# Interface replacements in a nanobody designed against a putative pterin-4-alpha-carbinolamine dehydratase

## The starting design

The starting design is a 124-residue nanobody (VHH) modelled against a bacterial putative pterin-4-alpha-carbinolamine dehydratase. All structures and binding effects described here are computed, not measured.

Target sequence: MGKVQPLSRSEVDDALKGMKDWRLENDSLKAVFTFKDFKNAFDFMRKVAQIAEEMNHHPAWSNVYNKVTFALYTHDAGNKVSEKDVALARRVSGLLQAS

Starting binder sequence: QWQLVESGGGLVQAGGSLRLSCTASGRTISRYMMGWYRQTAGNEREWVAYIDDDGDTNYADSVKGRFTISRDNAKNTVYLQMNSLKPEDTAVYYCAAAAPGVISLMKNGRPDSWGQGTPVTVSS

Backbone model:
């Protein structure tokens, strides 16, 4: 079974060019999303949980009232950013598009 | 598709007032958070105000008490009433639309749609 390779700094920087919600900080992809109220924040988290199960890749995250905070990294990549984190970040941001 | 068209900008003396309008076509605004941004040359767009689909409003500190955002869903239009204008309010003003209930989309410069902008110049 192969290990997950961490992305280089330049690879992360390239990925972030299309991901305005996310930044690289302390070897993790970080974001904070603010909602109108707790119900909206929790509904968003329920959808993220489904994506995390589909990908078998789960975020380090927290919720306080109307805010949801993310730190995405991959344990098997030395606790650094991998393609799994970039993919999850894109899916998470996609949940916020109006339809 | 969405089109957001701003109007009402112009030249006004300090202390004066202007009312900006933003009319949408292609979709109705009733399901959207609507807002205003402004931009001066060489700077990123700055959030000014939003009004959610249920009528809740919020304002940037620099305009509180002077600006009022409102919406008329029947006319598919959002307004920005700007009173007690100052030279530092000089900017191009942009209308924006975003998903309801997600404050960070509107305030962090990531709305779904932008208007073309309407320039406002406040002379001393």
């Amino acid at each position: 079974m192969g290990k997950v390779q961490p992305l280089s700094r330049s690879e992360v920087d390239d990925a972030l060019k299309g991901m305005k919600d996310w930044r690289l900080e302390n070897d993790s992809l970080k974001a904070v999303f603010t909602f109108k109220d707790f119900k909206n924040a929790f509904d968003f988290m329920r959808k993220v949980a489904q994506i995390a199960e589909e990908m078998n890749h789960h975020p380090a995250w927290s919720n306080v009232y109307n805010k949801v905070t993310f730190a995405l990294y991959t344990h098997d990549a030395g606790n650094k950013v991998s393609e799994k984190d970039v993919a999850l970040a894109r899916r998470v941001s996609g949940l916020l598009q109006a339809s | 598709q969405w089109q957001l068209v701003e109007s009402g900008g112009g030249l006004v003396q300090a202390g004066g007032s202007l009312r900006l309008s933003c009319t949408a076509s292609g979709r109705t605004i009733s399901r959207y958070m609507m807002g205003w941004y402004r931009q001066t040359a060489g700077n990123e767009r700055e959030w000014v105000a939003y009004i959610d689909d249920d009528g809740d409003t919020n304002y940037a500190d620099s305009v509180k008490g002077r600006f009022t955002i409102s919406r008329d869903n029947a006319k598919n239009t959002v307004y920005l009433q700007m009173n007690s204008l100052k030279p530092e309010d000089t900017a191009v003003y942009y209308c924006a639309a975003a998903a309801p209930g997600v404050i960070s989309l509107m305030k962090n410069g990531r709305p779904d749609s932008w208007g073309q902008g309407t320039p406002v110049t406040v002379s001393s």

Numbering is sequential along each chain and follows no antibody scheme. The binder's CDR3 runs beside a target strand and the loop that follows it, with backbone hydrogen bonds from G101 to target K36 and from I103 and S104 to target T34. Binder V102 and L105 rest against L96 on a target helix, and R110 pairs with target D21. In CDR2, D52, D54 and D56 form salt bridges with target K36. Binder R31, Y32, A99 and D112 meet the target's C-terminal tail at A98 and S99.

Each candidate is built on the best design so far, and its replacements are carried forward only where stated.

## The target's K36 loop and C-terminal tail

The first candidate is G101F/R110K. Binder G101 shares a backbone hydrogen bond with target K36, and R110 forms a salt bridge with target D21. The pair probably leaves the binder holding the target less tightly. No reliable complex emerges. A phenyl ring may crowd the backbone pairing, or lysine may engage D21 less well than arginine, but these effects cannot be separated.

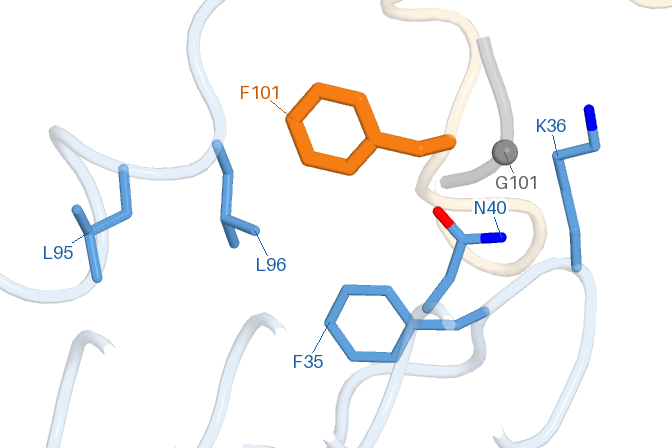
G101F near target F35, K36, N40, L95 and L96, with the old side chain in gray, the new one in orange and target residues in blue. Only one of the repeated predictions is pictured each time, with dashes for its possible hydrogen bonds; the text follows the consensus of the predictions, so the two can differ.

D54Q/D112I removes two binder carboxylates, one paired with target K36 and the other lying against target A98. Were the binder to take on both replacements, the expected result would be a loss of binding. Its placement becomes uncertain, so a weakened attraction to K36 is only a possible cause.

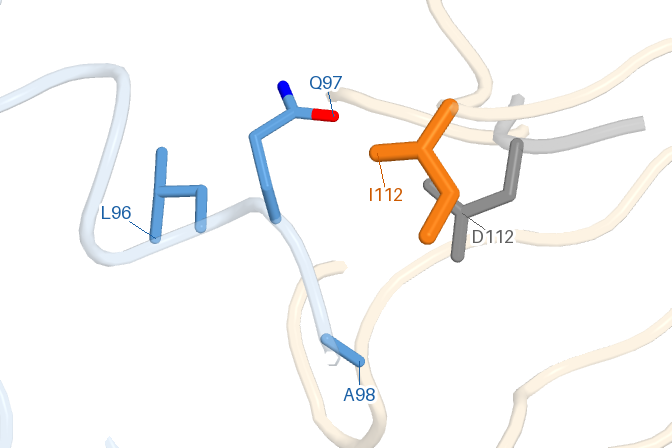
D112I beside target L96, Q97 and A98.

A99K lengthens a CDR3 alanine that touches target A98. Once it is in the sequence, predicted affinity is higher, and the replacement is carried forward. Binder K99 now lies against target L96, which suggests that the hydrocarbon part of lysine reaches nonpolar surface too distant for a methyl group.

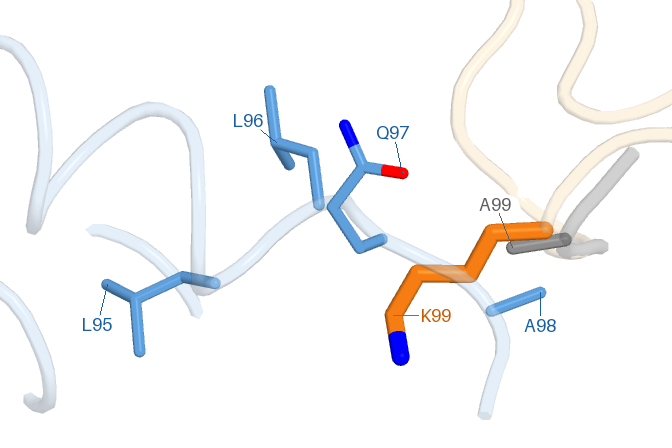
A99K with target L95, L96, Q97 and A98.

A98G/D112S alters both ends of CDR3. The binder's own A98 has no lasting target contact, while its D112 rests on target A98. In the prediction, this candidate far outperforms the best design so far, and both replacements are kept. Binder S112 still touches target A98 and now hydrogen-bonds to its backbone and to target Q97. Binder K99 also gains contact with both residues, whereas G98 only grazes the tail. Smaller side chains may let the tail settle closer, although the share of each replacement is not resolved here.

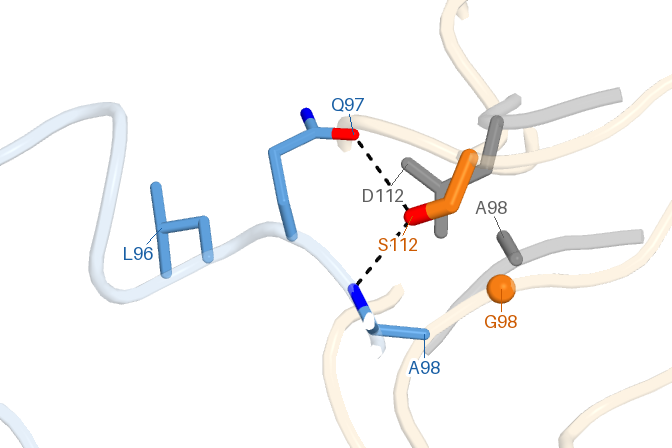
Binder A98G/D112S facing target L96, Q97 and A98.

## CDR1 and CDR2

Y32L/D54Q replaces a CDR1 tyrosine that lies against target A98 and hydrogen-bonds to the backbone of target S99, along with a CDR2 aspartate paired with target K36. Computed affinity is lower than for the best design so far. L32 and Q54 only brush their partners, and binder D56 loses its packing with K36. Weaker anchoring at either site could account for the decline.

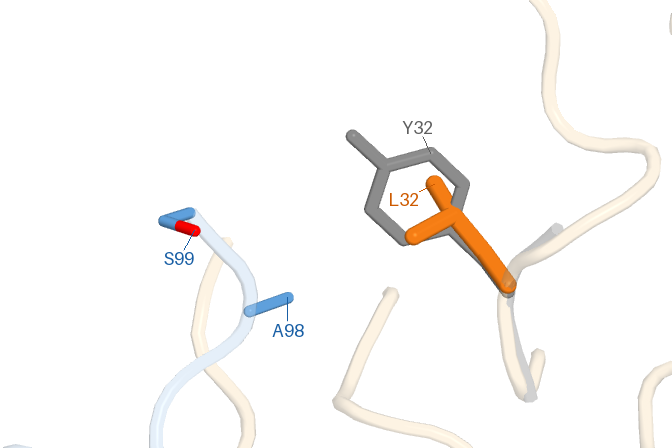
Y32L next to target A98 and S99.

R27L changes a CDR1 arginine that makes only glancing contact with target S99. The binder is predicted to hold the target less tightly. L27 has no persistent contact, and D56 no longer packs against target K36, although binder D52 now does and W2 reaches the tail. These mixed changes do not clearly explain the result.

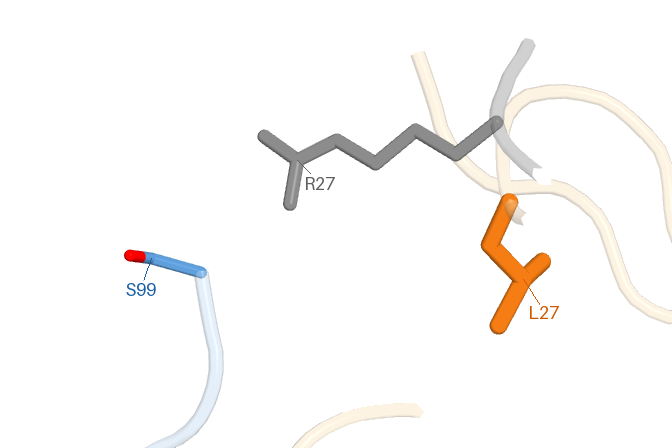
R27L near target S99.

## CDR3 along the target's strand, helix and tail

L105S shortens a binder leucine that, in the best design so far, touches target F33 and L96. With this replacement, a loss of binding would be expected. S105 scarcely reaches L96, and binder K99 sits near the like-charged target K47. Serine seems to give up nonpolar contact without supplying another interaction.

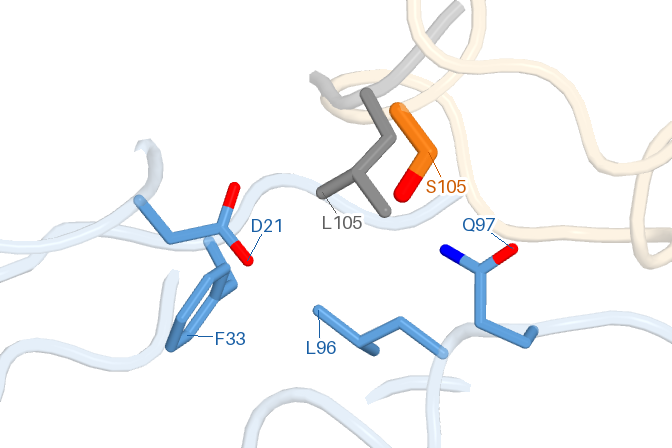
L105S among target D21, F33, L96 and Q97.

S104I/S112M replaces two binder serines. S104 lies against target F33 and T34 and hydrogen-bonds to the T34 backbone, while S112 bonds to target Q97 and A98. With both replacements in place, modelled affinity is much lower. The binding geometry is unresolved, plausibly because bulky nonpolar groups displace small hydroxyl-bearing ones at two close contacts.

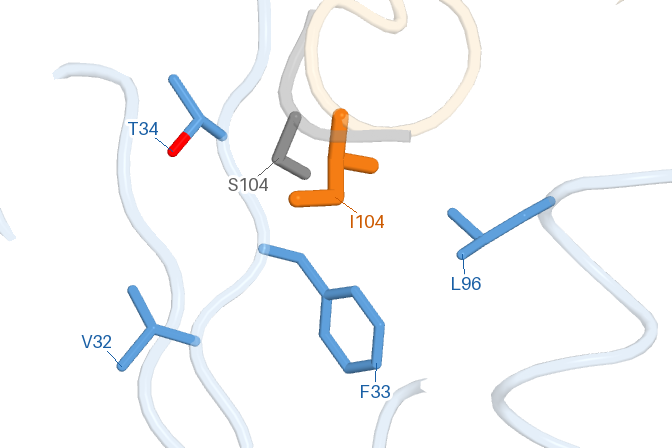
S104I alongside target V32, F33, T34 and L96.

Y32P/S104I combines the same replacement beside target T34 with removal of the binder tyrosine that holds target A98 and S99. This candidate is predicted to fall far short of the best design so far. No dependable arrangement is found. Proline may distort CDR1 and isoleucine may disturb the strand pairing, but neither is tested alone.

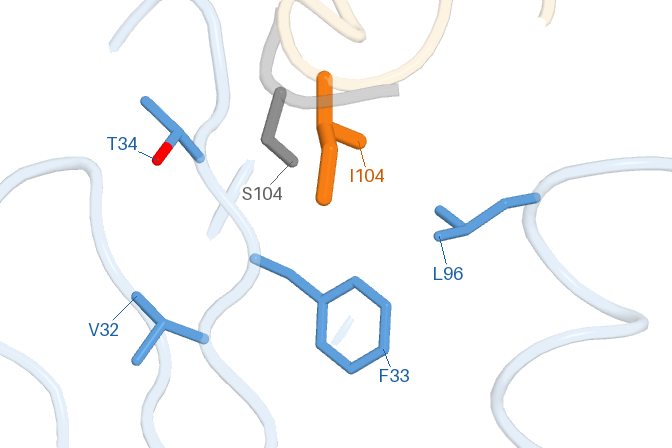
S104I, from Y32P/S104I, with target V32, F33, T34 and L96.

G101F/R110L changes the binder glycine bonded to target K36 and the arginine that touches target K20 and pairs with D21. Relative to the best design so far, predicted affinity is far lower. The new contacts cannot be assigned with confidence. Leucine cannot form a salt bridge, and phenylalanine may not fit where glycine approaches the target.

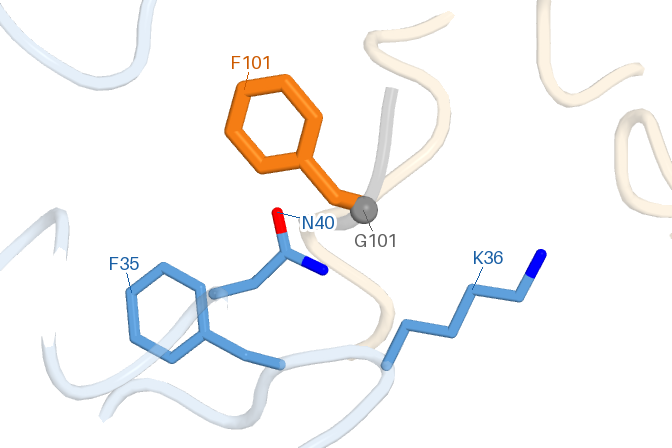
G101F beside target F35, K36 and N40.

S112M, now alone, replaces the binder serine that hydrogen-bonds to target Q97 and the A98 backbone. It probably leaves the binder attached much less tightly. M112 only skims target A98, binder Y32 loses its packing there, and K99 loses contact with target Q97. Methionine lacks the hydroxyl, and its bulk appears to loosen the neighbouring contacts with the tail.

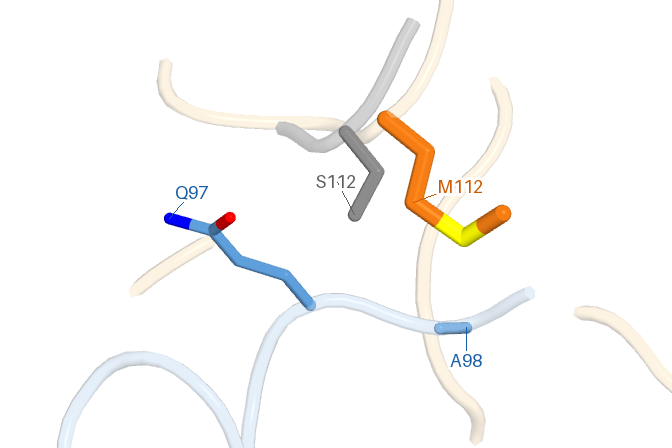
S112M facing target Q97 and A98.

L105I exchanges the binder leucine against target F33 and L96 for its beta-branched isomer. Were it adopted, binding would be expected to weaken. I105 keeps L96 but no longer touches F33. As with serine, the likely cost is a contact lost with nothing gained in return.

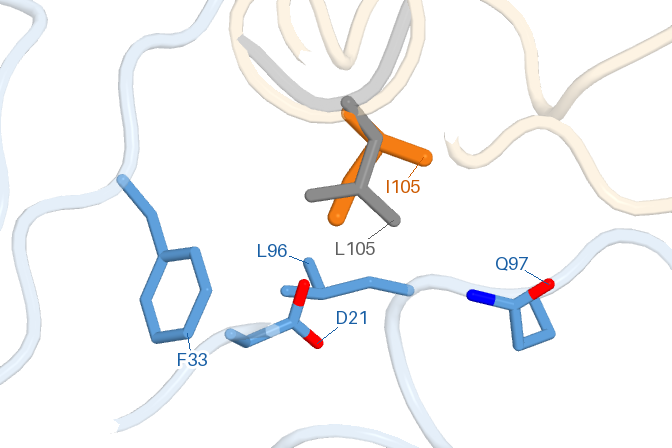
L105I with target D21, F33, L96 and Q97.

V102G/I103V trims the middle of CDR3, where V102 contacts target F35 and L96 and I103 lies along target T34, F35 and K36. Once both are shortened, computed affinity drops sharply. The binder has no well-defined position. Less nonpolar surface and a more flexible backbone could both destabilize the pairing with the target strand.

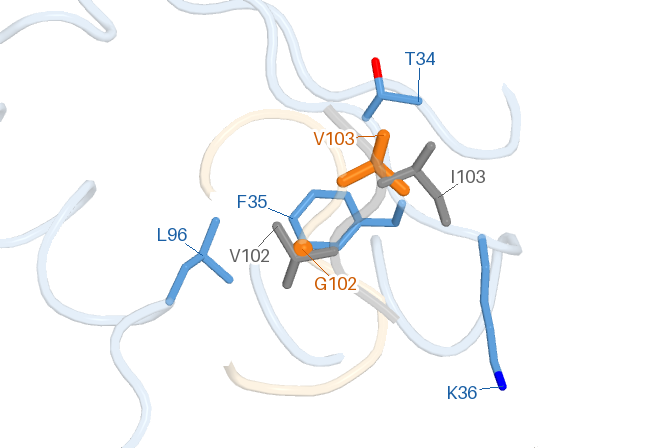
V102G/I103V against target T34, F35, K36 and L96.

N58D/S112D introduces an acid at a CDR2 position without stable target contact and restores aspartate in place of the serine bonded to target Q97 and A98. The modelled binder performs far worse than the best design so far. D58 remains unengaged. D112 touches both tail residues and keeps the bond to the A98 backbone, but not the one to Q97, and binder K99 loses a hydrogen bond to the backbone of target L95. This points toward position 112, without excluding an effect of N58D.

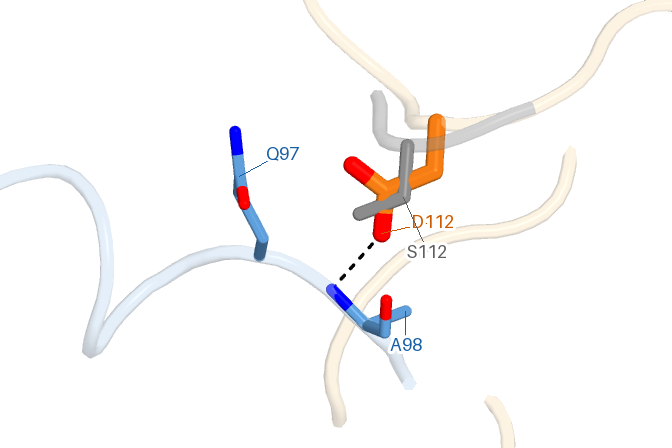
S112D next to target Q97 and A98.

R27K/G101R alters the binder arginine that grazes target S99 and the glycine bonded to target K36. Predicted affinity is far below that of the best design so far. No trustworthy complex results. Arginine at position 101 would bring bulk and positive charge near K36, a plausible cause, although R27K may contribute.

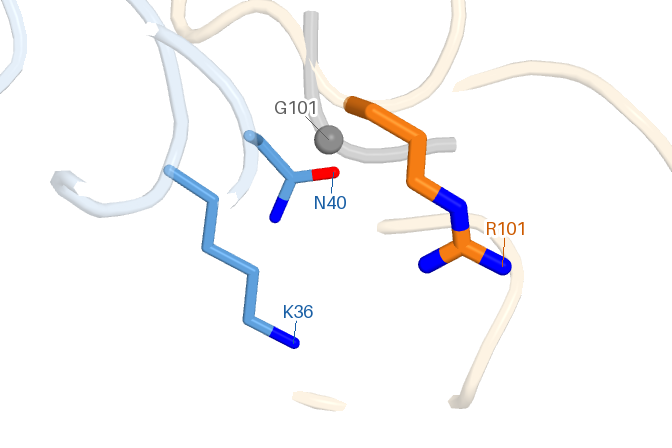
G101R near target K36 and N40.

## Around target D21 and K36

P100A/L105Q replaces a CDR3 proline in marginal contact with target N40 and the leucine against target F33 and L96. The pair is predicted to leave the binder holding the target more tightly, and both replacements are carried forward. A100 remains marginal, while Q105 keeps L96 and adds a hydrogen bond to target D21. Binder D52 gains packing with target K36 and R110 gains a backbone hydrogen bond to target Q97, although K99 approaches the positively charged target K47. Unlike serine or isoleucine, glutamine may repay the lost F33 contact with a polar bond. Removing the proline may also let the loop adjust, so the gain belongs to the pair.

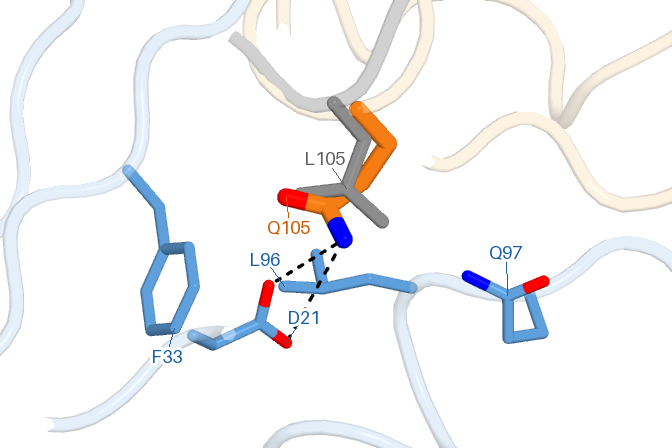
L105Q among target D21, F33, L96 and Q97.

D53Q/G101W changes two binder partners of target K36: D53, which now forms a salt bridge with it, and G101, which bonds to its backbone. Taking on both would bring a large predicted loss of binding. The complex cannot be placed reliably. Every candidate that enlarges G101 behaves this way, suggesting little room there, but each also carries a second replacement.

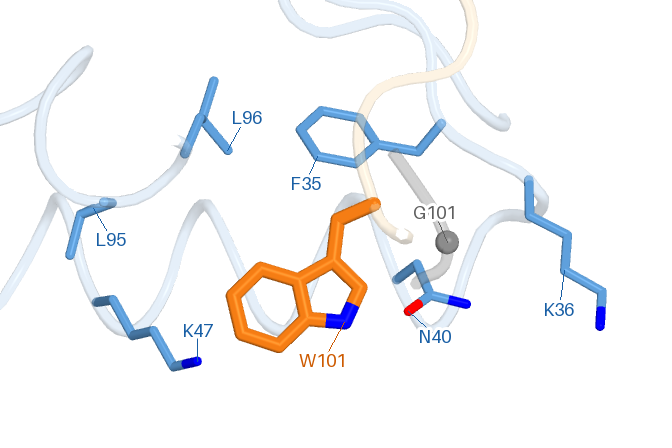
G101W with target F35, K36, N40, K47, L95 and L96.

D52Y puts an aromatic ring in place of a CDR2 aspartate that both touches target K36 and forms a salt bridge with it. With tyrosine in the sequence, expected affinity is much lower. Y52 retains only the packing. Binder R110 loses its packing with target D21 and its backbone bond to target Q97. Binder D56 picks up a salt bridge to K36 and K99 gains packing with target L95, but these apparently cannot substitute for a compact carboxylate at position 52.

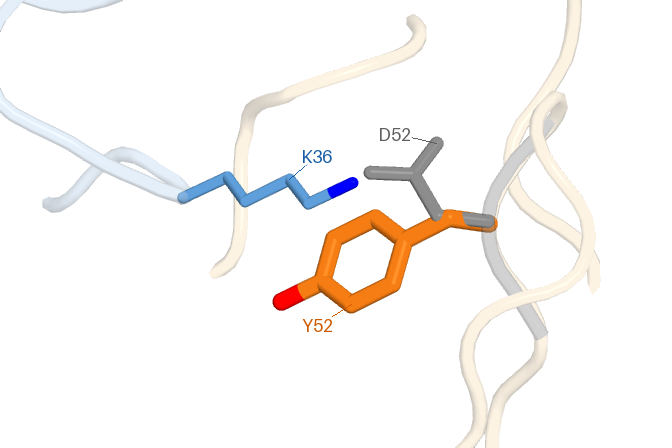
D52Y beside target K36.

Q105G/S112D removes the binder glutamine spanning target D21 and L96 and replaces the serine bonded to target Q97 and A98. By computation, this candidate greatly underperforms the best design so far. G105 makes no sustained contact, and D112 again lacks the bond to Q97. Binder Y32 and K99 lose their hydrogen bonds to the backbones of target S99 and L95, respectively. At target K36, binder D52 loses packing while D56 gains a salt bridge. The two replacements appear to loosen contacts well beyond their own.

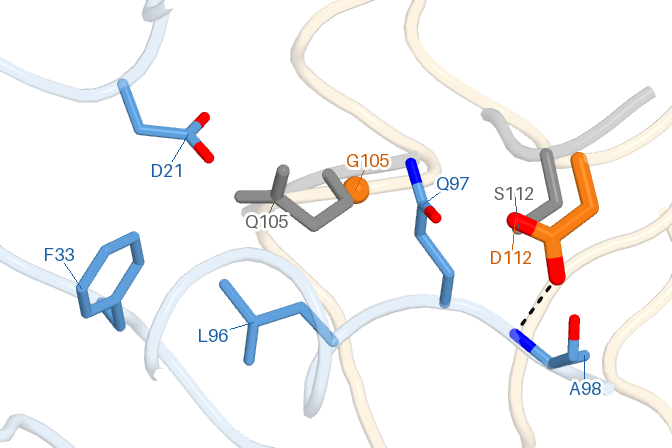
Q105G/S112D with target D21, F33, L96, Q97 and A98.

## The complete interface

The best design overall carries A98G/A99K/P100A/L105Q/D112S. It is predicted to bind far better than the starting design, and its interface is modelled with confidence.

Final binder sequence: QWQLVESGGGLVQAGGSLRLSCTASGRTISRYMMGWYRQTAGNEREWVAYIDDDGDTNYADSVKGRFTISRDNAKNTVYLQMNSLKPEDTAVYYCAAGKAGVISQMKNGRPSSWGQGTPVTVSS

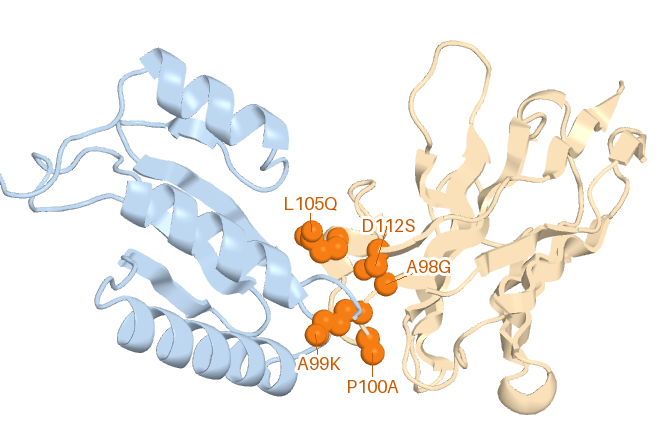
The final complex, with the target in pale blue, the binder in pale orange and side chains that differ from the start as orange spheres.

The predictions favor a CDR3 that pairs its backbone with target T34 and K36, using glycine at 101, nonpolar V102 and I103 over target F35, and a small hydroxyl-bearing residue at 104. These preferences rest on paired replacements. The side chain of target K36 is best met by CDR2 aspartates at 52, 53 and 54, with the most direct evidence for D52.

Along the end of the target's helix and its tail, the favored binder has a long lysine at 99 and serine at 112, accompanied by G98 and supported by R27 and Y32 in CDR1. Near target D21, it has R110 for the salt bridge and, together with A100, a glutamine at 105 that hydrogen-bonds while still touching target L96.

The predictions disfavor bulk at binder positions 101, 104 and 112, a return to aspartate at 112, trimming of the nonpolar CDR3 centre, removal of the acids around target K36, and replacements at 105 that surrender packing without adding a polar contact.